# A nanobody against a bacterial nucleotidyltransferase domain-containing protein

Target sequence: MIPATGKTQVERVVRAFAEELVKRLGGQIYEVIWYGSTARGDAEEESDIDVAVICQSDDAKAEDFIWTIASEFGLEHDTFLDVRVISGERFYGEWGQLSYLAEDIQKEGIPIWKRSERATATN

Starting nanobody: EVQLQASGGGFVQPGGSLRLSCAASGYTDSLKIVGWFRQAPGKEREFVSAIKLDDSGKTYYADSVKGRFTISRDNSKNTVYLQMNSLRAEDTATYYCAPIDGRISLRRLIRSPYWGQGTQVTVSS

The two are predicted to dock like this:
Amino acid sequence: MIPATGKTQVERVVRAFAEELVKRLGGQIYEVIWYGSTARGDAEEESDIDVAVICQSDDAKAEDFIWTIASEFGLEHDTFLDVRVISGERFYGEWGQLSYLAEDIQKEGIPIWKRSERATATN
Amino acid sequence: EVQLQASGGGFVQPGGSLRLSCAASGYTDSLKIVGWFRQAPGKEREFVSAIKLDDSGKTYYADSVKGRFTISRDNSKNTVYLQMNSLRAEDTATYYCAPIDGRISLRRLIRSPYWGQGTQVTVSS
């Protein structure tokens, strides 16, 4: 089990998760952001690892697919991820400016992966 | 909504075997991963085993049960099984099955108060 207080180890796990998401979903993934107590460095050993996945859609189908990947990853790596799925429309829009959750992610989050805007624009 | 019902518990001597069943009903199309969990009196609930219901059929086991327990499914009956061999006194617990969908972390799922009836396994020394 990856202890929630080992910040270097937690960062490696979140990066591996981001790589898996991008491998399976490609351009649908806009950003993966590590946030919460583990990212701040004040986590207790039993803390979950909070991850925000900013993506093309947050409808039920997209959420289900990303959450399934998170479940598989957690089982495979003996780790406890708490994954939030947020559409780019919501995250970069008005909800993103008014939510306590969005403030926590945007102000204190550590960006782990971000899609290149030029790579998606040629499609 | 999907409903999962565990059954097949009982009394067994150490070294014995039991096979538990987890029967799915309702909206089973939403099932992606089914997990087995257990809770002994006075202890926190813990993860035991899981199986993916896709074509891969990938399985997962807690270290404490590896080599002794086998999870499987019956394609014709919407049922997941837990074959428990070489049972020990410490395997005594109420066993539960539940979907694992990743909406919350596995730790939060385990600590949730909303578990249905389980099936009792008692390994008598």
């Amino acid at each position: 089990m990856i202890p929630a207080t080992g910040k270097t180890q937690v960062e490696r796990v979140v990066r591996a998760f981001a790589e898996e998401l991008v491998k399976r979903l490609g351009g649908q993934i806009y950003e993966v952001i590590w946030y919460g107590s583990t990212a701040r460095g004040d986590a207790e050993e039993e803390s979950d690892i909070d991850v925000a996945v900013i993506c093309q859609s947050d409808d039920a189908k997209a959420e289900d697919f990303i959450w399934t990947i998170a479940s598989e990853f957690g089982l495979e790596h003996d780790t406890f991820l708490d994954v939030r799925v947020i559409s780019g429309e919501r995250f970069y829009g008005e909800w993103g400016q008014l939510s306590y959750l969005a403030e926590d992610i945007q102000k204190e989050g550590i960006p782990i992966w971000k899609r290149s805007e030029r790579a998606t624009a040629t499609n | 909504e999907v409903q999962l019902q565990a059954s097949g518990g009982g009394f067994v001597q150490p070294g014995g075997s039991l096979r538990l069943s987890c029967a799915a009903s309702g909206y089973t199309d939403s099932l992606k991963i089914v997990g087995w969990f257990r809770q002994a009196p006075g202890k926190e609930r813990e993860f035991v085993s899981a199986i993916k219901l896709d074509d891969s059929g990938k399985t997962y086991y807690a270290d404490s049960v590896k080599g002794r327990f086998t999870i499987s499914r019956d394609n014709s009956k919407n049922t997941v099984y837990l074959q428990m061999n070489s049972l020990r006194a410490e395997d005594t617990a109420t066993y539960y099955c539940a979907p694992i969908d990743g909406r919350i972390s596995l730790r939060r799922l385990i600590r949730s108060p909303y578990w249905g009836q389980g099936t009792q396994v008692t390994v008598s020394s």

The site had a helical side, around target W67, T68, S71, E72, L75 and E76, and a strand carrying F80, L81 and D82, beside the acidic E46–D48 loop. The nanobody's CDR1, CDR2 and framework faced the helical side, while CDR3 reached from there across the strand to the loop. Residues are numbered sequentially along each chain, without an antibody scheme.

Every structure and outcome here was computed, and none was measured in a laboratory. Each variant was built on the incumbent, the best design so far, and compared with it.

## 1. R103L and R107K

In CDR3, R103 lay against target W67. R107 touched target E46 and F80, hydrogen-bonded to the E46 backbone and formed a salt bridge with D48. Predicted affinity declined with the pair, and the starting design stayed. The variant could not be placed reliably, so either mutation may have been responsible.

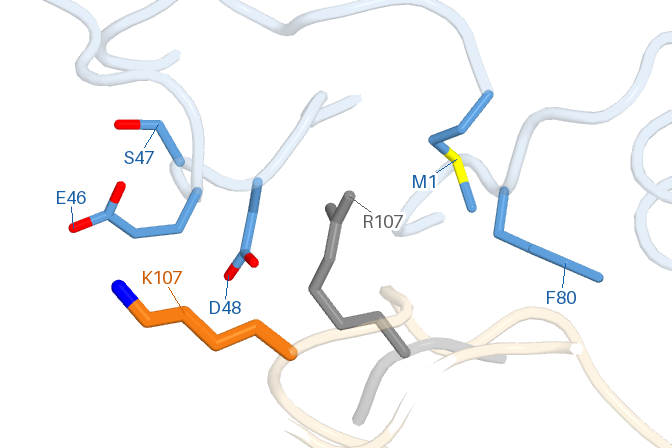
R107K near target E46, D48 and F80, with the old side chain gray, the new one orange and target residues blue. These views use one predicted model apiece and draw its polar contacts as dashes; some don't hold up in repeat predictions, and the text doesn't count them.

## 2. K32M and R103P

K32 in CDR1 formed a salt bridge with target D64, near where R103 met W67. Changing both was likely a setback. The binding geometry became uncertain. Methionine cannot make the salt bridge, and proline restricts the backbone while offering little reach toward tryptophan, so both were plausible causes.

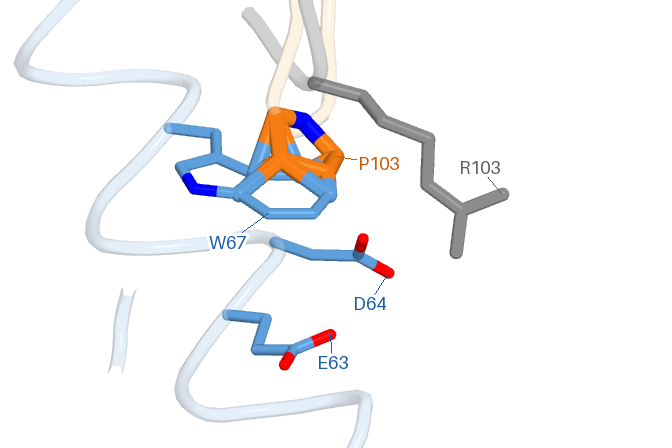
R103P near target E63, D64 and W67.

## 3. I33T and G102S

I33 in CDR1 rested on target L75, and the backbone of G102 in CDR3 hydrogen-bonded to target S71. These mutations lowered predicted affinity sharply, and no dependable arrangement emerged. Threonine may have been too polar beside the leucine, or serine may have crowded the loop's approach to the helix.

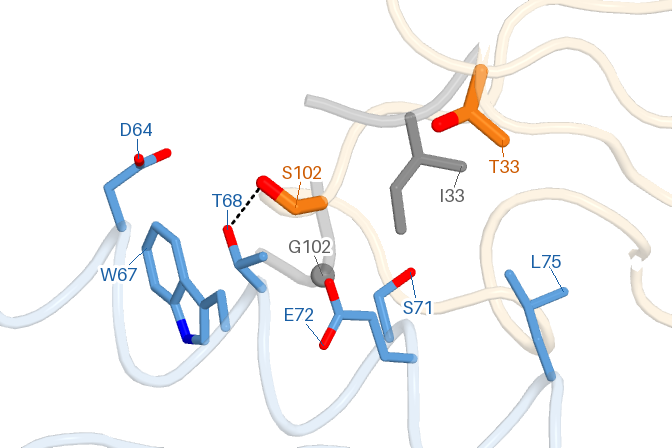
G102S and I33T near target W67, S71 and L75.

## 4. D55S and K58T

Both positions lay in CDR2, where D55 had no persistent partner and K58 formed a salt bridge with target E76. Together the mutations favored binding in the model, and this variant became the incumbent. Neither new residue held a contact, so the interface did not explain the gain. Removing an aspartate may have eased repulsion from an acidic target, and the E76 bridge appeared dispensable.

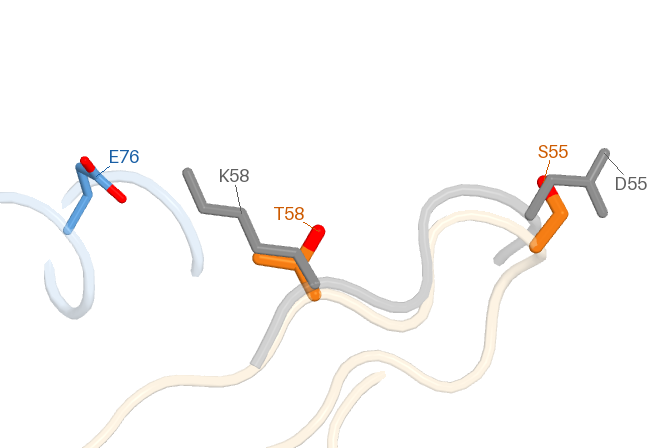
K58T and D55S with target E76.

## 5. R107S and R111Y

R107 engaged target E46, D48 and F80, while R111, further along CDR3, paired with E46. Owing to these mutations, the predicted complex weakened greatly. Its geometry was unresolved, but the pair removed positive charge facing the acidic loop, and serine offered little surface to cover F80. Either loss could have mattered.

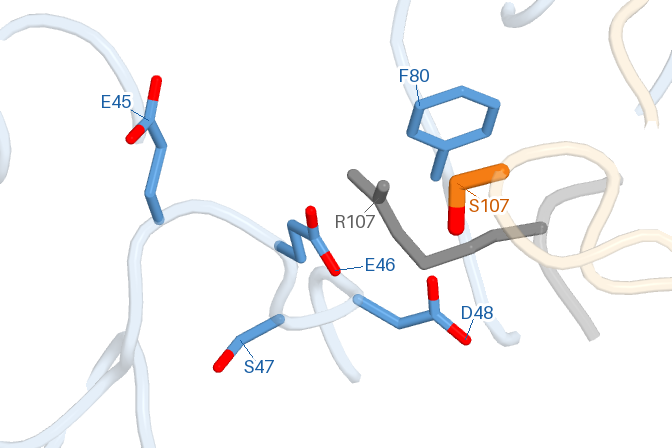
R107S laid onto the earlier design's pose, near target E46, D48 and F80.

## 6. K52T and R108K

K52 in CDR2 lay against target E72 and formed a salt bridge with it, while R108 in CDR3 paired with target D82. Predicted affinity improved, and both mutations joined D55S and K58T in the incumbent.

K108 kept the D82 bridge, T52 only grazed E72, and binder K32 lost its bridge to target D64. Lysine evidently could serve the aspartate, but these contacts gave no clear reason for the gain.

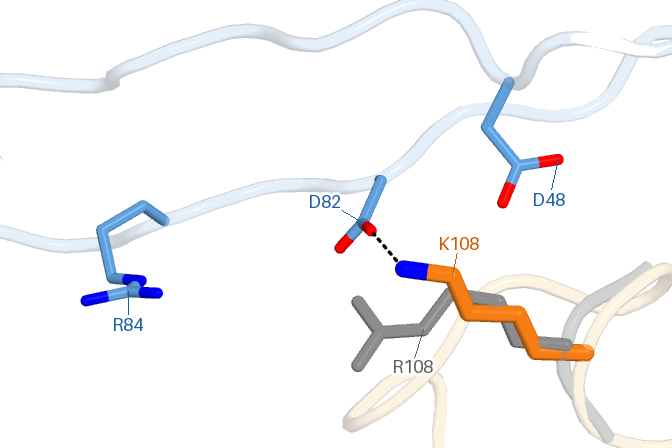
R108K near target D48, D82 and R84.

## 7. I33Q and R103G

I33 now lightly brushed target T68, S71, E72 and L75, and R103 still lay against W67. This pair was likely a major setback, and the nanobody had no well-defined placement. Glycine removed the side chain that covered W67, while glutamine put a longer, polar group where a branched hydrocarbon had fitted.

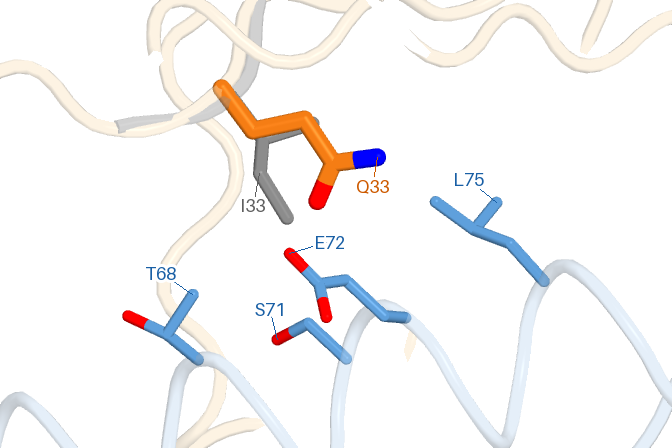
I33Q laid onto the earlier design's pose, near target T68, S71, E72 and L75.

## 8. G102D and R103F

These neighbors supplied the backbone hydrogen bond to target S71 and the contact with W67. Replacing them cut predicted affinity steeply and left the binding mode in doubt. Phenylalanine can stack on tryptophan, but any such benefit was not apparent. Aspartate added bulk and negative charge where there may have been room for neither.

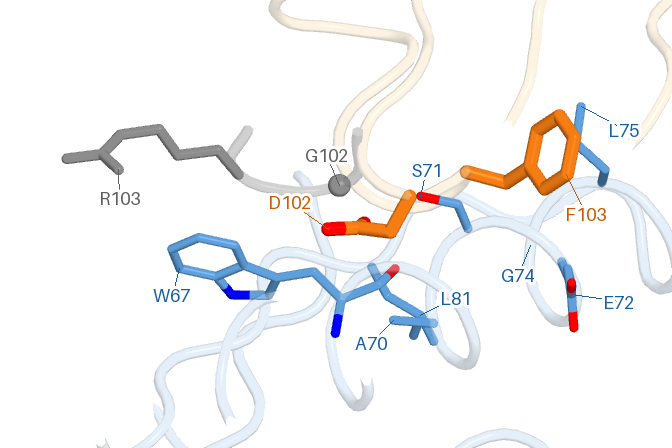
G102D and R103F laid onto the earlier design's pose, near target W67, S71 and L75.

## 9. I33V and L106M

I33 skimmed the target helix, and L106 in CDR3 sat against target F80. The two mutations strongly disfavored binding in the model, which found no trustworthy arrangement. Both preserved hydrophobic character, suggesting that shape mattered at one or both positions. Valine is shorter than isoleucine, and methionine is more flexible than leucine.

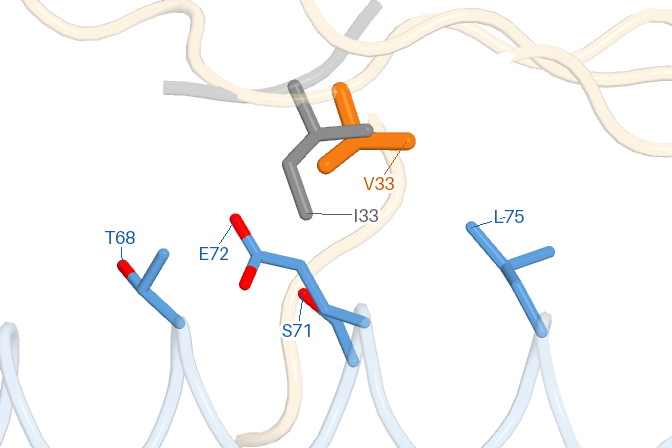
I33V near target T68, S71, E72 and L75.

## 10. K108Q and R111K

Binder K108 and R111 formed salt bridges with target D82 and E46, respectively. With these mutations the predicted complex weakened. K111 retained the E46 bridge, while Q108 hydrogen-bonded to D48 and D82. A neutral amide was probably a poorer partner for those aspartates than a cation, although the change at 111 could also have contributed.

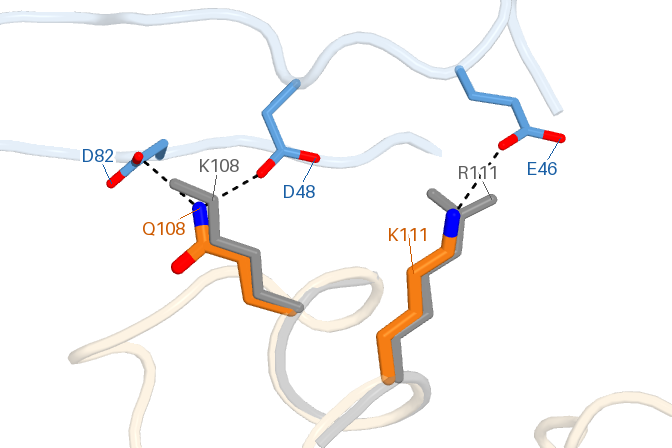
K108Q and R111K with target E46, D48 and D82.

## 11. G102A and L106M

G102 bonded through its backbone to target S71, and L106 contacted F80. Predicted affinity fell far below the incumbent's, and the interface could not be assigned reliably. Even a methyl group might have been too much at 102, but L106M had also been in variant 9, so the blame remained shared.

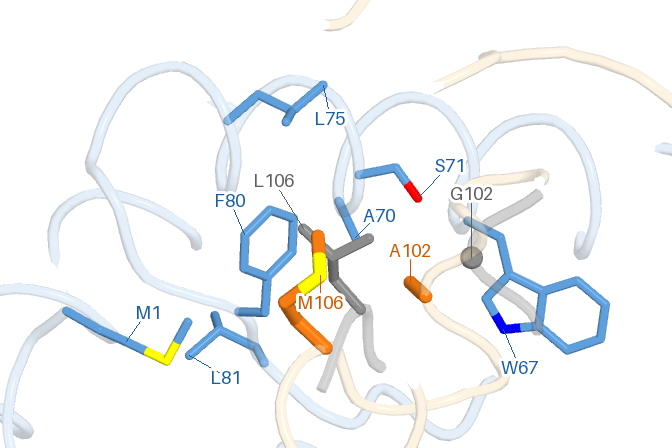
G102A and L106M near target S71, L75 and F80.

## 12. I33V and T52V

Both I33 and T52 made only glancing contact with the target helix, the latter at E72. Introducing the valines was likely a large setback.

V52 rested against E72, V33 brushed S71 and L75, and binder S105 gained contact with target F80. However, the hydrogen bond from G102 to S71 disappeared. A small shift against the helix may have cost more than the added packing returned.

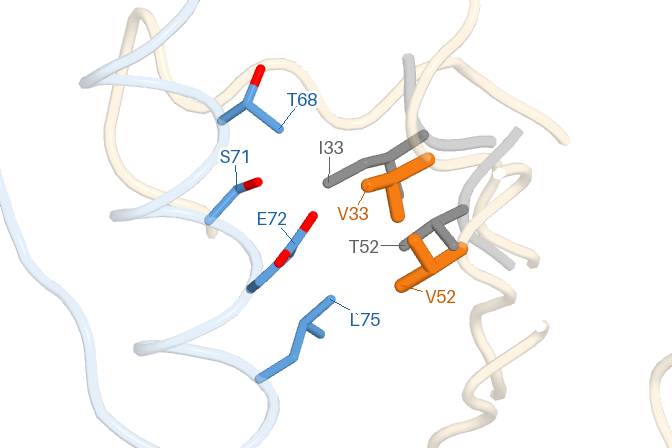
I33V and T52V near target S71, E72 and L75.

## 13. D54S and G102I

D54 in CDR2 sat close to the like charge of target E72, and G102 held its bond to S71. The pair lowered predicted affinity substantially.

Neither new residue kept a stable contact. Instead, binder I100 met target L75, D101 hydrogen-bonded to T68, and R103 bonded to the backbone of target A60. CDR3 seemed to have been reseated, perhaps by isoleucine's bulk, masking any benefit from relieving the repulsion.

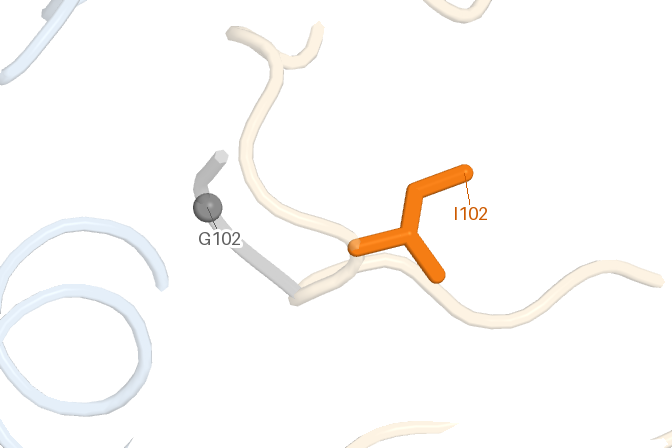
G102I with the old binder laid onto the new pose, and no target residue close enough to be drawn.

## 14. K32S and R103I

K32 by now only grazed target T68, while R103 remained against W67. The mutations markedly disfavored binding in the model. Yet S32 hydrogen-bonded to T68 and I103 still touched W67, so the contacts did not explain the loss. Arginine may suit tryptophan through cation–π attraction, and losing two positive charges near an acidic surface may also have hurt.

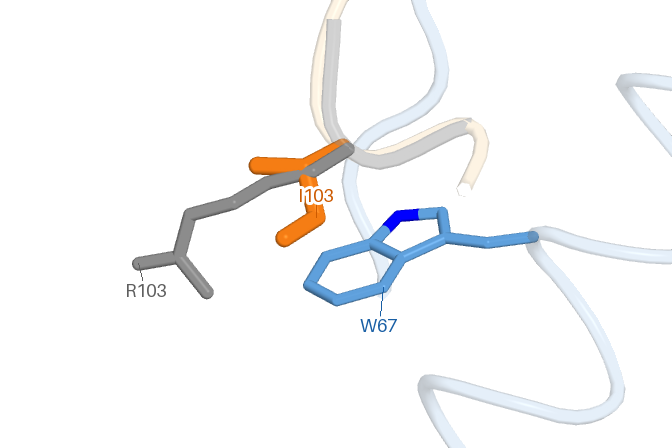
R103I with target W67.

## 15. T58K and R107L

T58 had no lasting contact, and T58K restored the original CDR2 lysine. R107 touched target E46 and F80, with a hydrogen bond to the E46 backbone and a salt bridge to D48. With this pair the predicted complex strengthened, and the variant became the incumbent.

K58 found no stable partner. L107 nestled against S47, D48 and F80, and binder K108 gained a bridge to D48, although framework E44 came close to target E46's like charge. Leucine may have supplied the packing while K108 took over the charge pairing. The gain could not be assigned to either mutation alone.

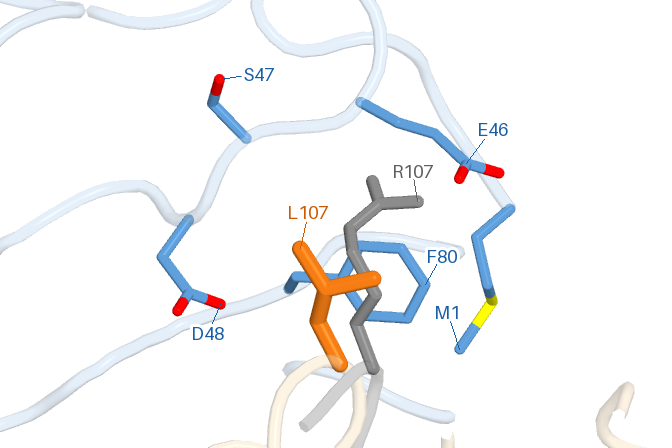
R107L near target S47, D48 and F80.

## The best design

Variant 15 was the best overall, with a confidently modelled interface and far better predicted binding than the start. It carried K52T, D55S, R107L and R108K, with position 58 back to lysine.

Final nanobody: EVQLQASGGGFVQPGGSLRLSCAASGYTDSLKIVGWFRQAPGKEREFVSAITLDSSGKTYYADSVKGRFTISRDNSKNTVYLQMNSLRAEDTATYYCAPIDGRISLLKLIRSPYWGQGTQVTVSS

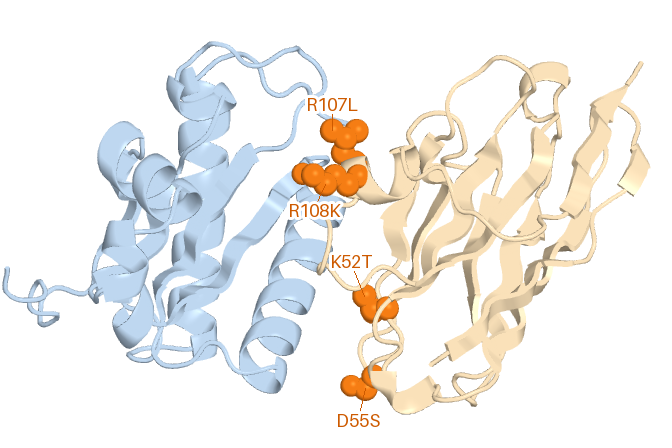
The final complex, with the target pale blue, the binder pale orange and side chains that differ from the start shown as orange spheres.

## What this target wants

Along the helix, the predictions favored keeping binder I33 and G102 against target S71, and R103 against W67. Every variant that changed one of these fared worse, though always with a second mutation. Framework F47 and Y60 covered target L75 and were never varied. In CDR2, threonine at 52 and serine at 55 were favored in their pairings, and salt bridges to target E72 and E76 appeared unnecessary.

At the strand and acidic loop, the predictions favored leucines at binder 106 and 107 against target F80, flanked by cations: K108 for D48 and D82, and R111 for E46. Binder S105 added a hydrogen bond to D48.

The modelled results argued against any side chain at 102, a smaller or more polar residue at 33, replacing R103, methionine at 106, and neutralizing 108 or 111.